User: What is the starting design, and how does it sit on its target?

Model: It is a nanobody against immunity protein 8 of a Nocardiopsaceae polymorphic toxin system.

Target: MSTFVIEKFTPEIHTLIIAPAGVCPDMRERWSYELFCDDRLIFAGSDLGSPSGVTEDEVAAHALLWLTLQPGDTDEEYFADYTPDQRAWCAENAETLSMCLYDENGSDVMDLSPYRVED

Starting nanobody: QVQLQESGGGLVQAGGSLRLSCAASGGTFRIIDMAWFRQAPGKAREFAAGIDALFGSTDYEDSVKGRFTISRDNAKNTMYLQMNSLKPEDTAVYYCAARRNPSGFISREPEDYEYWGKGTQVTVSS

Predicted complex (target, then binder):
Amino acid sequence: MSTFVIEKFTPEIHTLIIAPAGVCPDMRERWSYELFCDDRLIFAGSDLGSPSGVTEDEVAAHALLWLTLQPGDTDEEYFADYTPDQRAWCAENAETLSMCLYDENGSDVMDLSPYRVED
Amino acid sequence: QVQLQESGGGLVQAGGSLRLSCAASGGTFRIIDMAWFRQAPGKAREFAAGIDALFGSTDYEDSVKGRFTISRDNAKNTMYLQMNSLKPEDTAVYYCAARRNPSGFISREPEDYEYWGKGTQVTVSS
Repeated sequence: MSTFVIEKFTPEIHTLIIAPAGVCPDMRERWSYELFCDDRLIFAGSDLGSPSGVTEDEVAAHALLWLTLQPGDTDEEYFADYTPDQRAWCAENAETLSMCLYDENGSDVMDLSPYRVED
Repeated sequence: QVQLQESGGGLVQAGGSLRLSCAASGGTFRIIDMAWFRQAPGKAREFAAGIDALFGSTDYEDSVKGRFTISRDNAKNTMYLQMNSLKPEDTAVYYCAARRNPSGFISREPEDYEYWGKGTQVTVSS
């Protein structure tokens, strides 16, 4: 289990928790995630996958990439089951928080190691 | 909605090289796994190469391994297939395909792909 604390980009502090959640029948790793805005749980799930050998820091970037999607980034059906709180959070925070996925040159950041909390 | 546009097909002599491109638009490129499928005359469409969205992992059908290299450029929203040491058996229509994939594995099955290009003809002469 790894915890990532993002104090940059948004006024609120975001906490992302990544944990192993077993394996899939096709021998890939499965992960759970929880995203908090301050103390409020915004998203939780357990169907995030990865190849074997991917670090939790990289899985965290994968999770955040999906969680910071906005309308127009993917088909609207992706958002169909969002609660009103999740839609409000997305409108206020998703674009800005996604900045942690890009470096100062606009290149993709492939892991959230800068935000990982030790112990 | 994701839209895919192939380019780079053509006629080449055996032993030659071609580079196919597939430009994607209408979605977030980083969440889209992409693949090349090919269909020779009278045959089923079959997997050639794939690349996952997030980790850059690649997979190749055995007959192209070592000769074809798949890559992606996220800044340009484009996937490439570098095809070297081409053989007449490589003659086919090559299709770009894409899927949204939170699972992180590369599928070889055409039915798993949500979006398809129109295809580009590659012809390798003897």

All structures and binding outcomes here are computed predictions, not experimental measurements. Numbering runs sequentially along each chain, without an antibody scheme.

The binder's CDR1 lies against target Leu65, Trp66, Leu69 and Asp73, with its Arg30 forming a salt bridge to target Asp108. CDR2 meets the helix bearing target His62, while CDR3 reaches target Arg28, Gly49 and Asp75.

User: Is the p.Thr28Asn/p.Arg100Pro variant predicted to hold the target as well as before?

Model: Yes, and better, so both substitutions stay. In CDR1, Asn28 keeps threonine's packing and backbone hydrogen bond to target Asp73, losing the side-chain bond. In CDR3, Pro100 gives up salt bridges to target Asp75 and Glu77 and only grazes the surface. The contacts don't explain the gain.

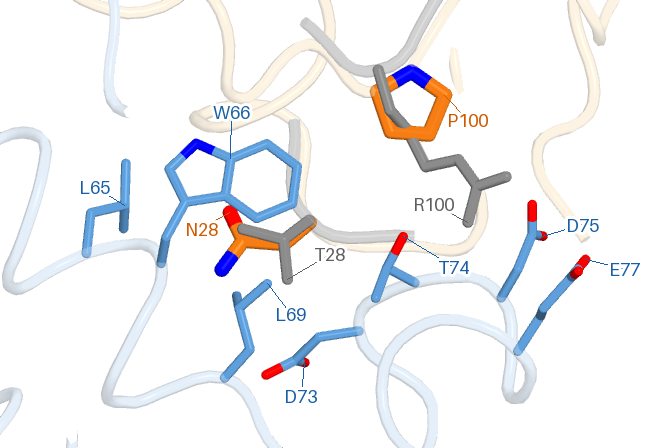
Binder p.Thr28Asn/p.Arg100Pro near target Asp73 and Asp75, with old side chains gray, new ones orange and target residues blue. In every panel, a dashed line is a polar contact in that particular model; the discussion ignores those that don't recur across predictions.

User: Does p.Leu54Phe increase predicted binding, decrease it or leave it unchanged?

Model: It increases it greatly and is carried forward. In the best design so far, this CDR2 leucine packs only against target His62. Phenylalanine also reaches Ala61, Leu65 and Met110, so its broad ring probably covers a largely hydrophobic patch more fully.

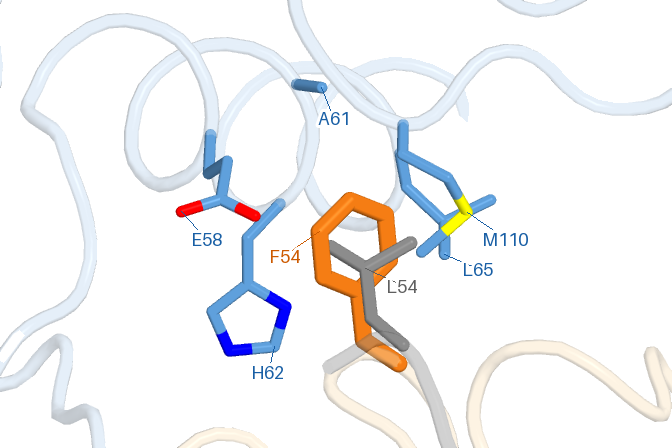
Binder p.Leu54Phe beside target Ala61, His62, Leu65 and Met110.

User: Is p.Phe54Leu/p.Pro102Ile harmful or helpful to the modelled complex?

Model: Very harmful. It removes the ring and replaces a CDR3 proline that packs on target Trp66 and makes a backbone hydrogen bond to Gly49. No reliable pose emerges, so the new contacts are unknown.

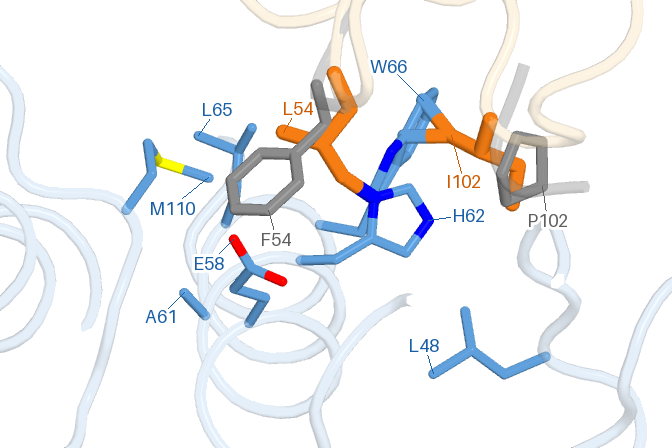
Binder p.Phe54Leu/p.Pro102Ile near target His62 and Trp66.

User: True or false: p.Phe54Val would favor predicted binding.

Model: False; it strongly disfavors it. Valine keeps target His62 but loses Ala61, Leu65 and Met110. Being hydrophobic seems insufficient without the reach.

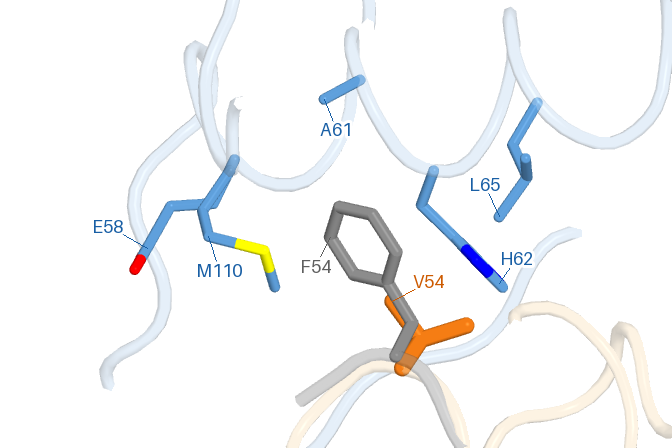
Binder p.Phe54Val beside target His62 and Leu65.

User: Would you expect p.Phe105Leu/p.Glu114Asp to loosen the hold?

Model: No, the predicted hold is about the same, and neither substitution is kept. In CDR3, Leu105 packs against target Asp26 and Arg28, where phenylalanine only brushed Arg28. Asp114, like the glutamate, leaves a negative charge near target Asp75.

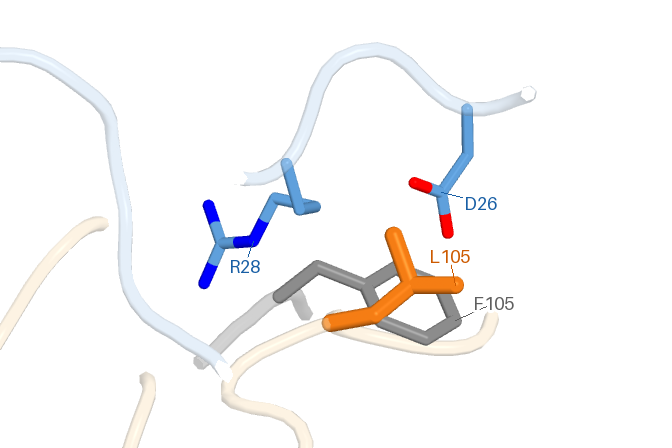
Binder p.Phe105Leu beside target Asp26 and Arg28.

User: Is p.Ile31Leu predicted to be affinity-enhancing, affinity-reducing or neutral?

Model: Sharply affinity-reducing. Leucine still meets target Leu65, Trp66 and Leu69 but loses Thr74. Binder Asn28 and Arg30 also lose packing, although Ser103 gains a backbone bond to target Gly49. Isoleucine's branching close to the backbone may help seat all of CDR1.

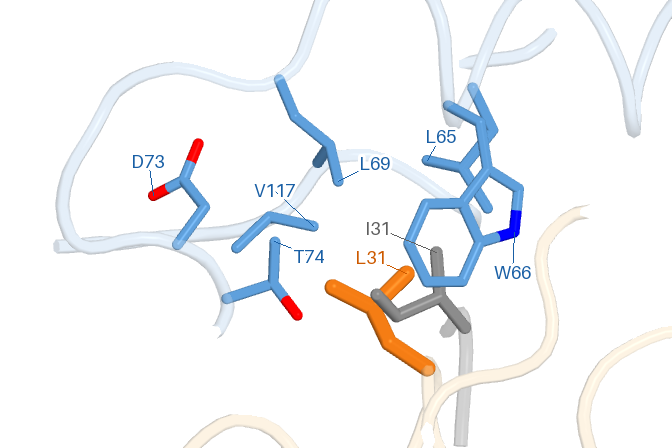
Binder p.Ile31Leu among target Leu65, Trp66, Leu69 and Thr74.

User: Does p.Asn28Ser/p.Pro100Asn preserve the predicted hold?

Model: No, it holds far less well. Ser28 leaves target Leu69 and Asp73 for Val117, and binder Arg30 loses its salt bridge. Asn100 gains a hydrogen bond to target Thr74. CDR1 appears displaced, though either substitution could be responsible.

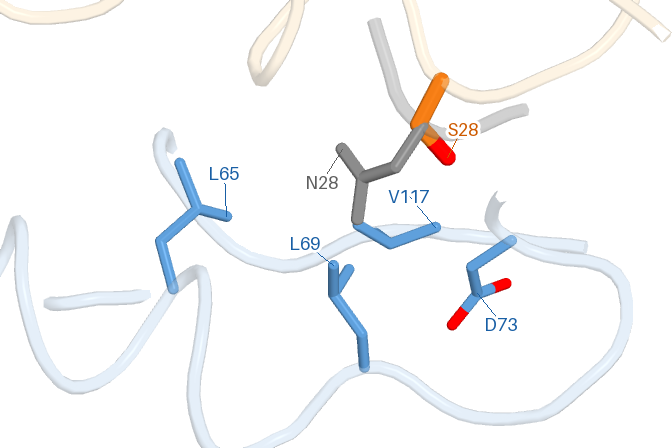
Binder p.Asn28Ser with target Leu69, Asp73 and Val117.

User: How would you classify the predicted effect of p.Ile31Tyr/p.Phe54Leu on binding?

Model: Greatly decreased. Both original side chains pack against the target's Leu65 helix, and the variant has no dependable pose. Tyrosine may crowd that surface, but losing Phe54 is already costly.

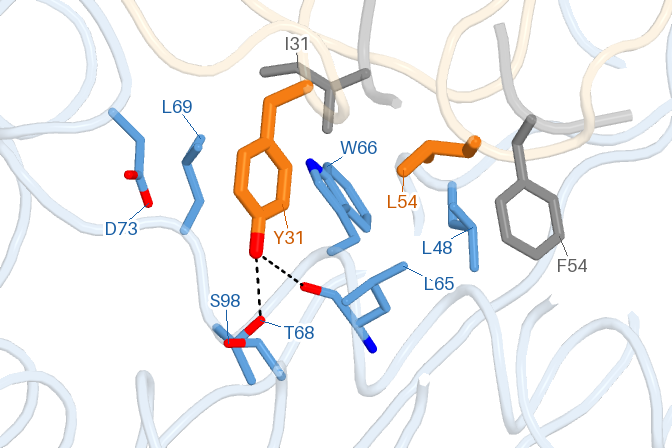
Binder p.Ile31Tyr/p.Phe54Leu near target Leu65, Trp66 and Leu69.

User: Does p.Arg30Val/p.Phe54Thr help or harm the predicted complex?

Model: It harms it badly. Val30 packs on target Leu65 and Val109 but cannot reproduce arginine's salt bridge to Asp108 or its hydrogen bonds to the Leu101 and Val109 backbone. Thr54 hydrogen-bonds to target His62 but leaves the rest of the ring's patch. Either loss could matter.

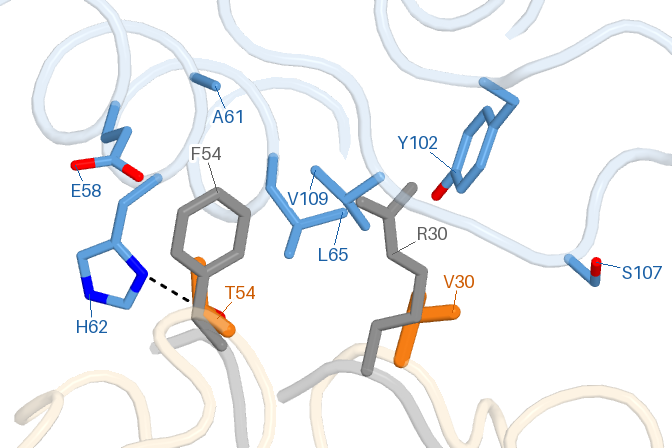
Binder p.Arg30Val/p.Phe54Thr near target His62, Leu65 and Val109.

User: True or false: p.Ile32Tyr is expected to favor binding.

Model: True, and it joins the best design so far. This CDR1 isoleucine has no stable target contact, whereas tyrosine lightly touches the target loop from Asp73 to Asp75. Binder Gly27 also gains a backbone hydrogen bond to target Gly72, suggesting that CDR1 settles more snugly.

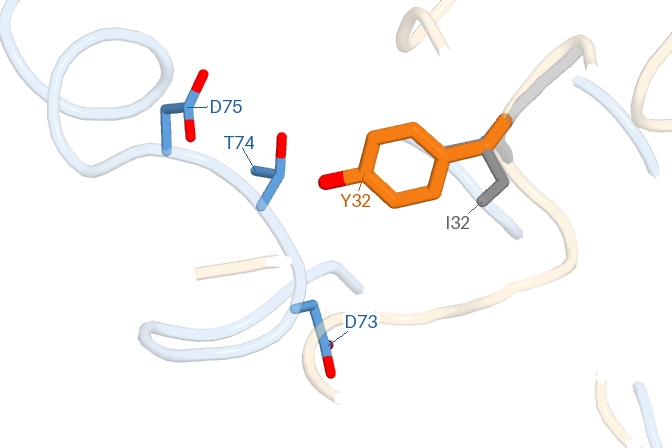
Binder p.Ile32Tyr beside target Asp73, Thr74 and Asp75.

User: Would p.Phe54Val/p.Phe105Val loosen the modelled hold?

Model: Yes, greatly. Binder Val54 retains only target His62, and Val105 keeps target Arg28 but loses Asp26. Binder Tyr32 gains a hydrogen bond to target Thr74, evidently too little to compensate. The earlier result for Val54 alone could account for this drop.

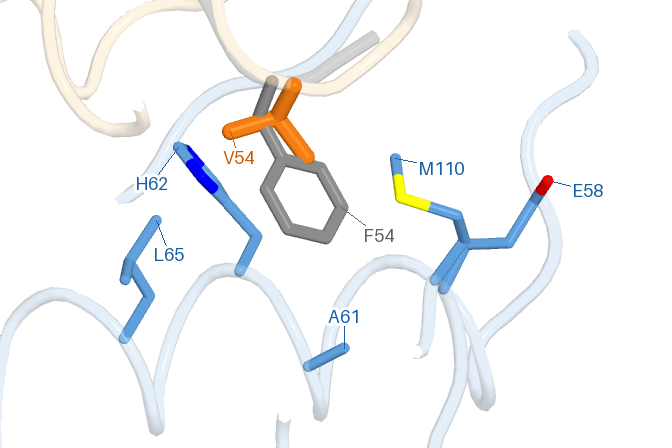
Binder p.Phe54Val near target His62 and Met110.

User: Does p.Phe55Leu enhance predicted affinity, reduce it or leave it alone?

Model: It reduces it. This CDR2 leucine keeps target Val54 and Glu58 but loses Ser50, Pro51 and His62. Binder Phe54 shifts toward the vacated surface, abandoning target Ala61, Leu65 and Met110. The neighboring rings seem to keep each other on separate patches.

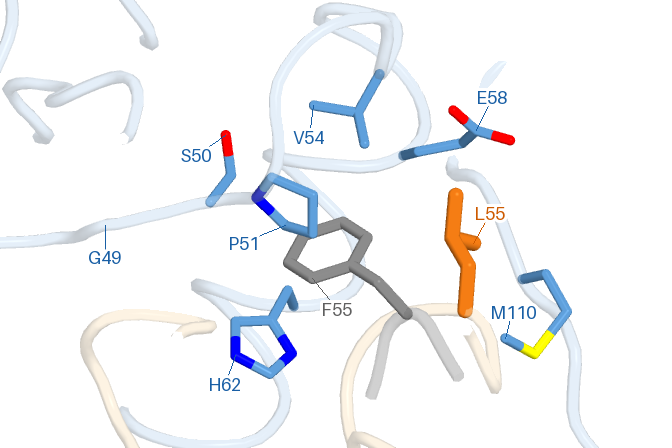
Binder p.Phe55Leu among target Ser50, Pro51, Val54, Glu58 and His62.

User: Is p.Asp52Glu/p.Asn101Thr expected to hold on as well as the best design so far?

Model: Yes, and better, so both are kept. Binder position 52 in CDR2 has no lasting target contact either way. In CDR3, Thr101 skims target Trp66, where asparagine skimmed His62 too. These contacts offer no clear explanation.

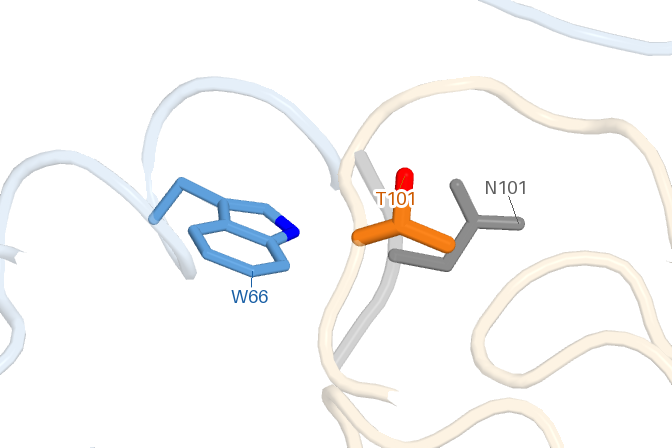
Binder p.Asn101Thr beside target Trp66.

User: On this background, does p.Phe54Val raise, lower or preserve predicted binding?

Model: It lowers it steeply. Valine again touches only target His62, and binder Glu114 now also lies near the like-charged target Glu77. The accumulated substitutions apparently cannot replace the ring's packing.

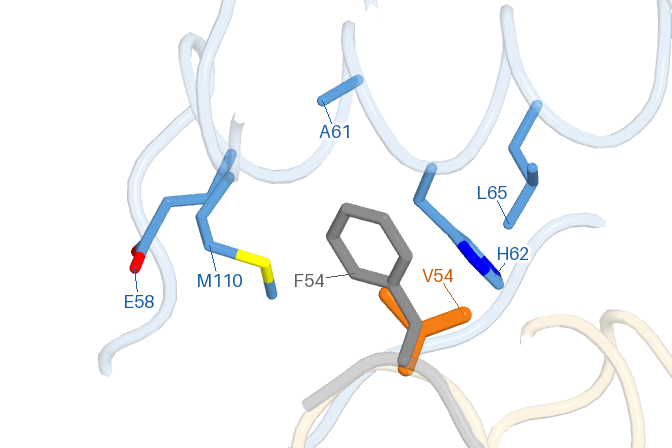
Binder p.Phe54Val beside target Ala61, His62 and Leu65.

User: Is p.Ser103His/p.Gly104Tyr helpful or harmful in the prediction?

Model: Harmful. The original CDR3 residues make only glancing contacts around target Gly49. His103 now packs on target Met27, while Tyr104 packs on Gly49, Ser50 and His62 and hydrogen-bonds to His62. The added contacts don't explain the decline; perhaps the loop needs glycine's flexibility.

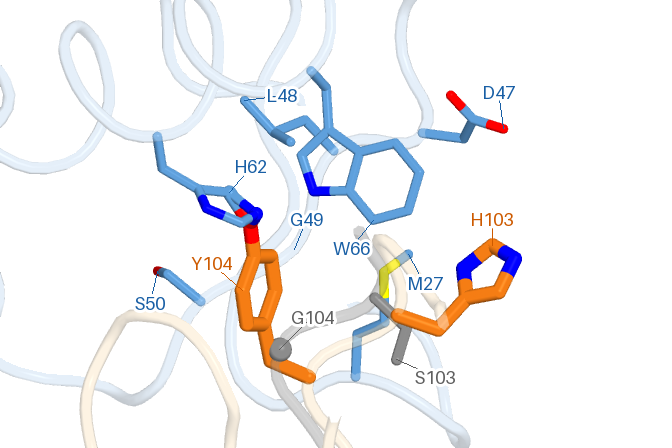
Binder p.Ser103His/p.Gly104Tyr near target Met27, Gly49, Ser50 and His62.

User: True or false: p.Phe54Asn/p.Pro100Ile would favor modelled binding.

Model: False; it strongly disfavors it. Asn54 hydrogen-bonds to target Gly49, His62 and Trp66 but loses Ala61, Leu65 and Met110. Ile100 packs on target Trp66, which proline only grazed. Binder Arg30 and Asn74 lose their hydrogen bonds to the target. Polar bonds seem a poor exchange for the ring, though the substitutions' effects cannot be separated.

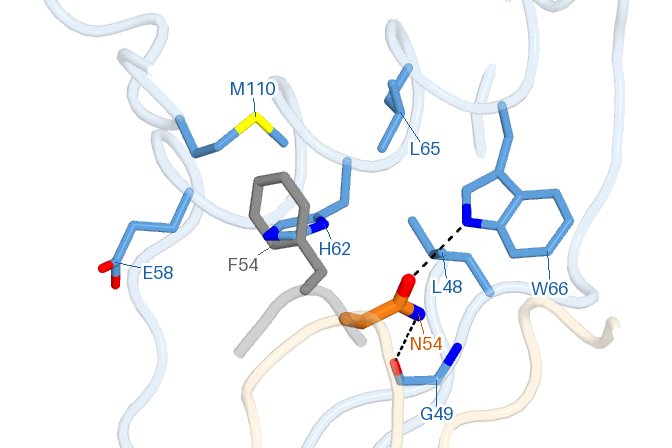
Binder p.Phe54Asn near target Gly49, His62 and Trp66.

User: Which design is best overall?

Model: The one carrying p.Thr28Asn/p.Ile32Tyr/p.Asp52Glu/p.Leu54Phe/p.Arg100Pro/p.Asn101Thr. It is predicted to bind far better than the start, with a confidently modelled interface.

Final nanobody: QVQLQESGGGLVQAGGSLRLSCAASGGNFRIYDMAWFRQAPGKAREFAAGIEAFFGSTDYEDSVKGRFTISRDNAKNTMYLQMNSLKPEDTAVYYCAARPTPSGFISREPEDYEYWGKGTQVTVSS

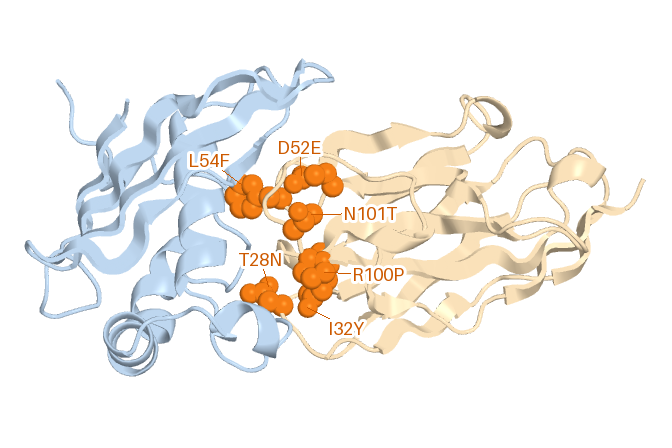
The final complex, with the target pale blue, the binder pale orange and side chains differing from the start as orange spheres.

User: What does this target want from a binder?

Model: The predictions favor well-fitted hydrophobic packing around its His62 and Leu65 helix. The clearest preference is binder Phe54, covering target Ala61, His62, Leu65 and Met110. Beside it, Phe55 covers the surface around target Pro51, and binder Ile31 fits against target Leu65, Trp66 and Leu69.

Around that core, they favor binder Tyr32 beside the target's Asp73 loop. The best design also keeps Asn28 against that loop, Arg30 paired with target Asp108, and Pro102 against target Gly49 and Trp66, although these were only changed in combination.

They disfavor smaller or polar side chains at binder position 54, leucine at 31 or 55, and enlarging 103 and 104 together. Extra contacts bring no assured gain in predicted binding, especially when the core packing is lost.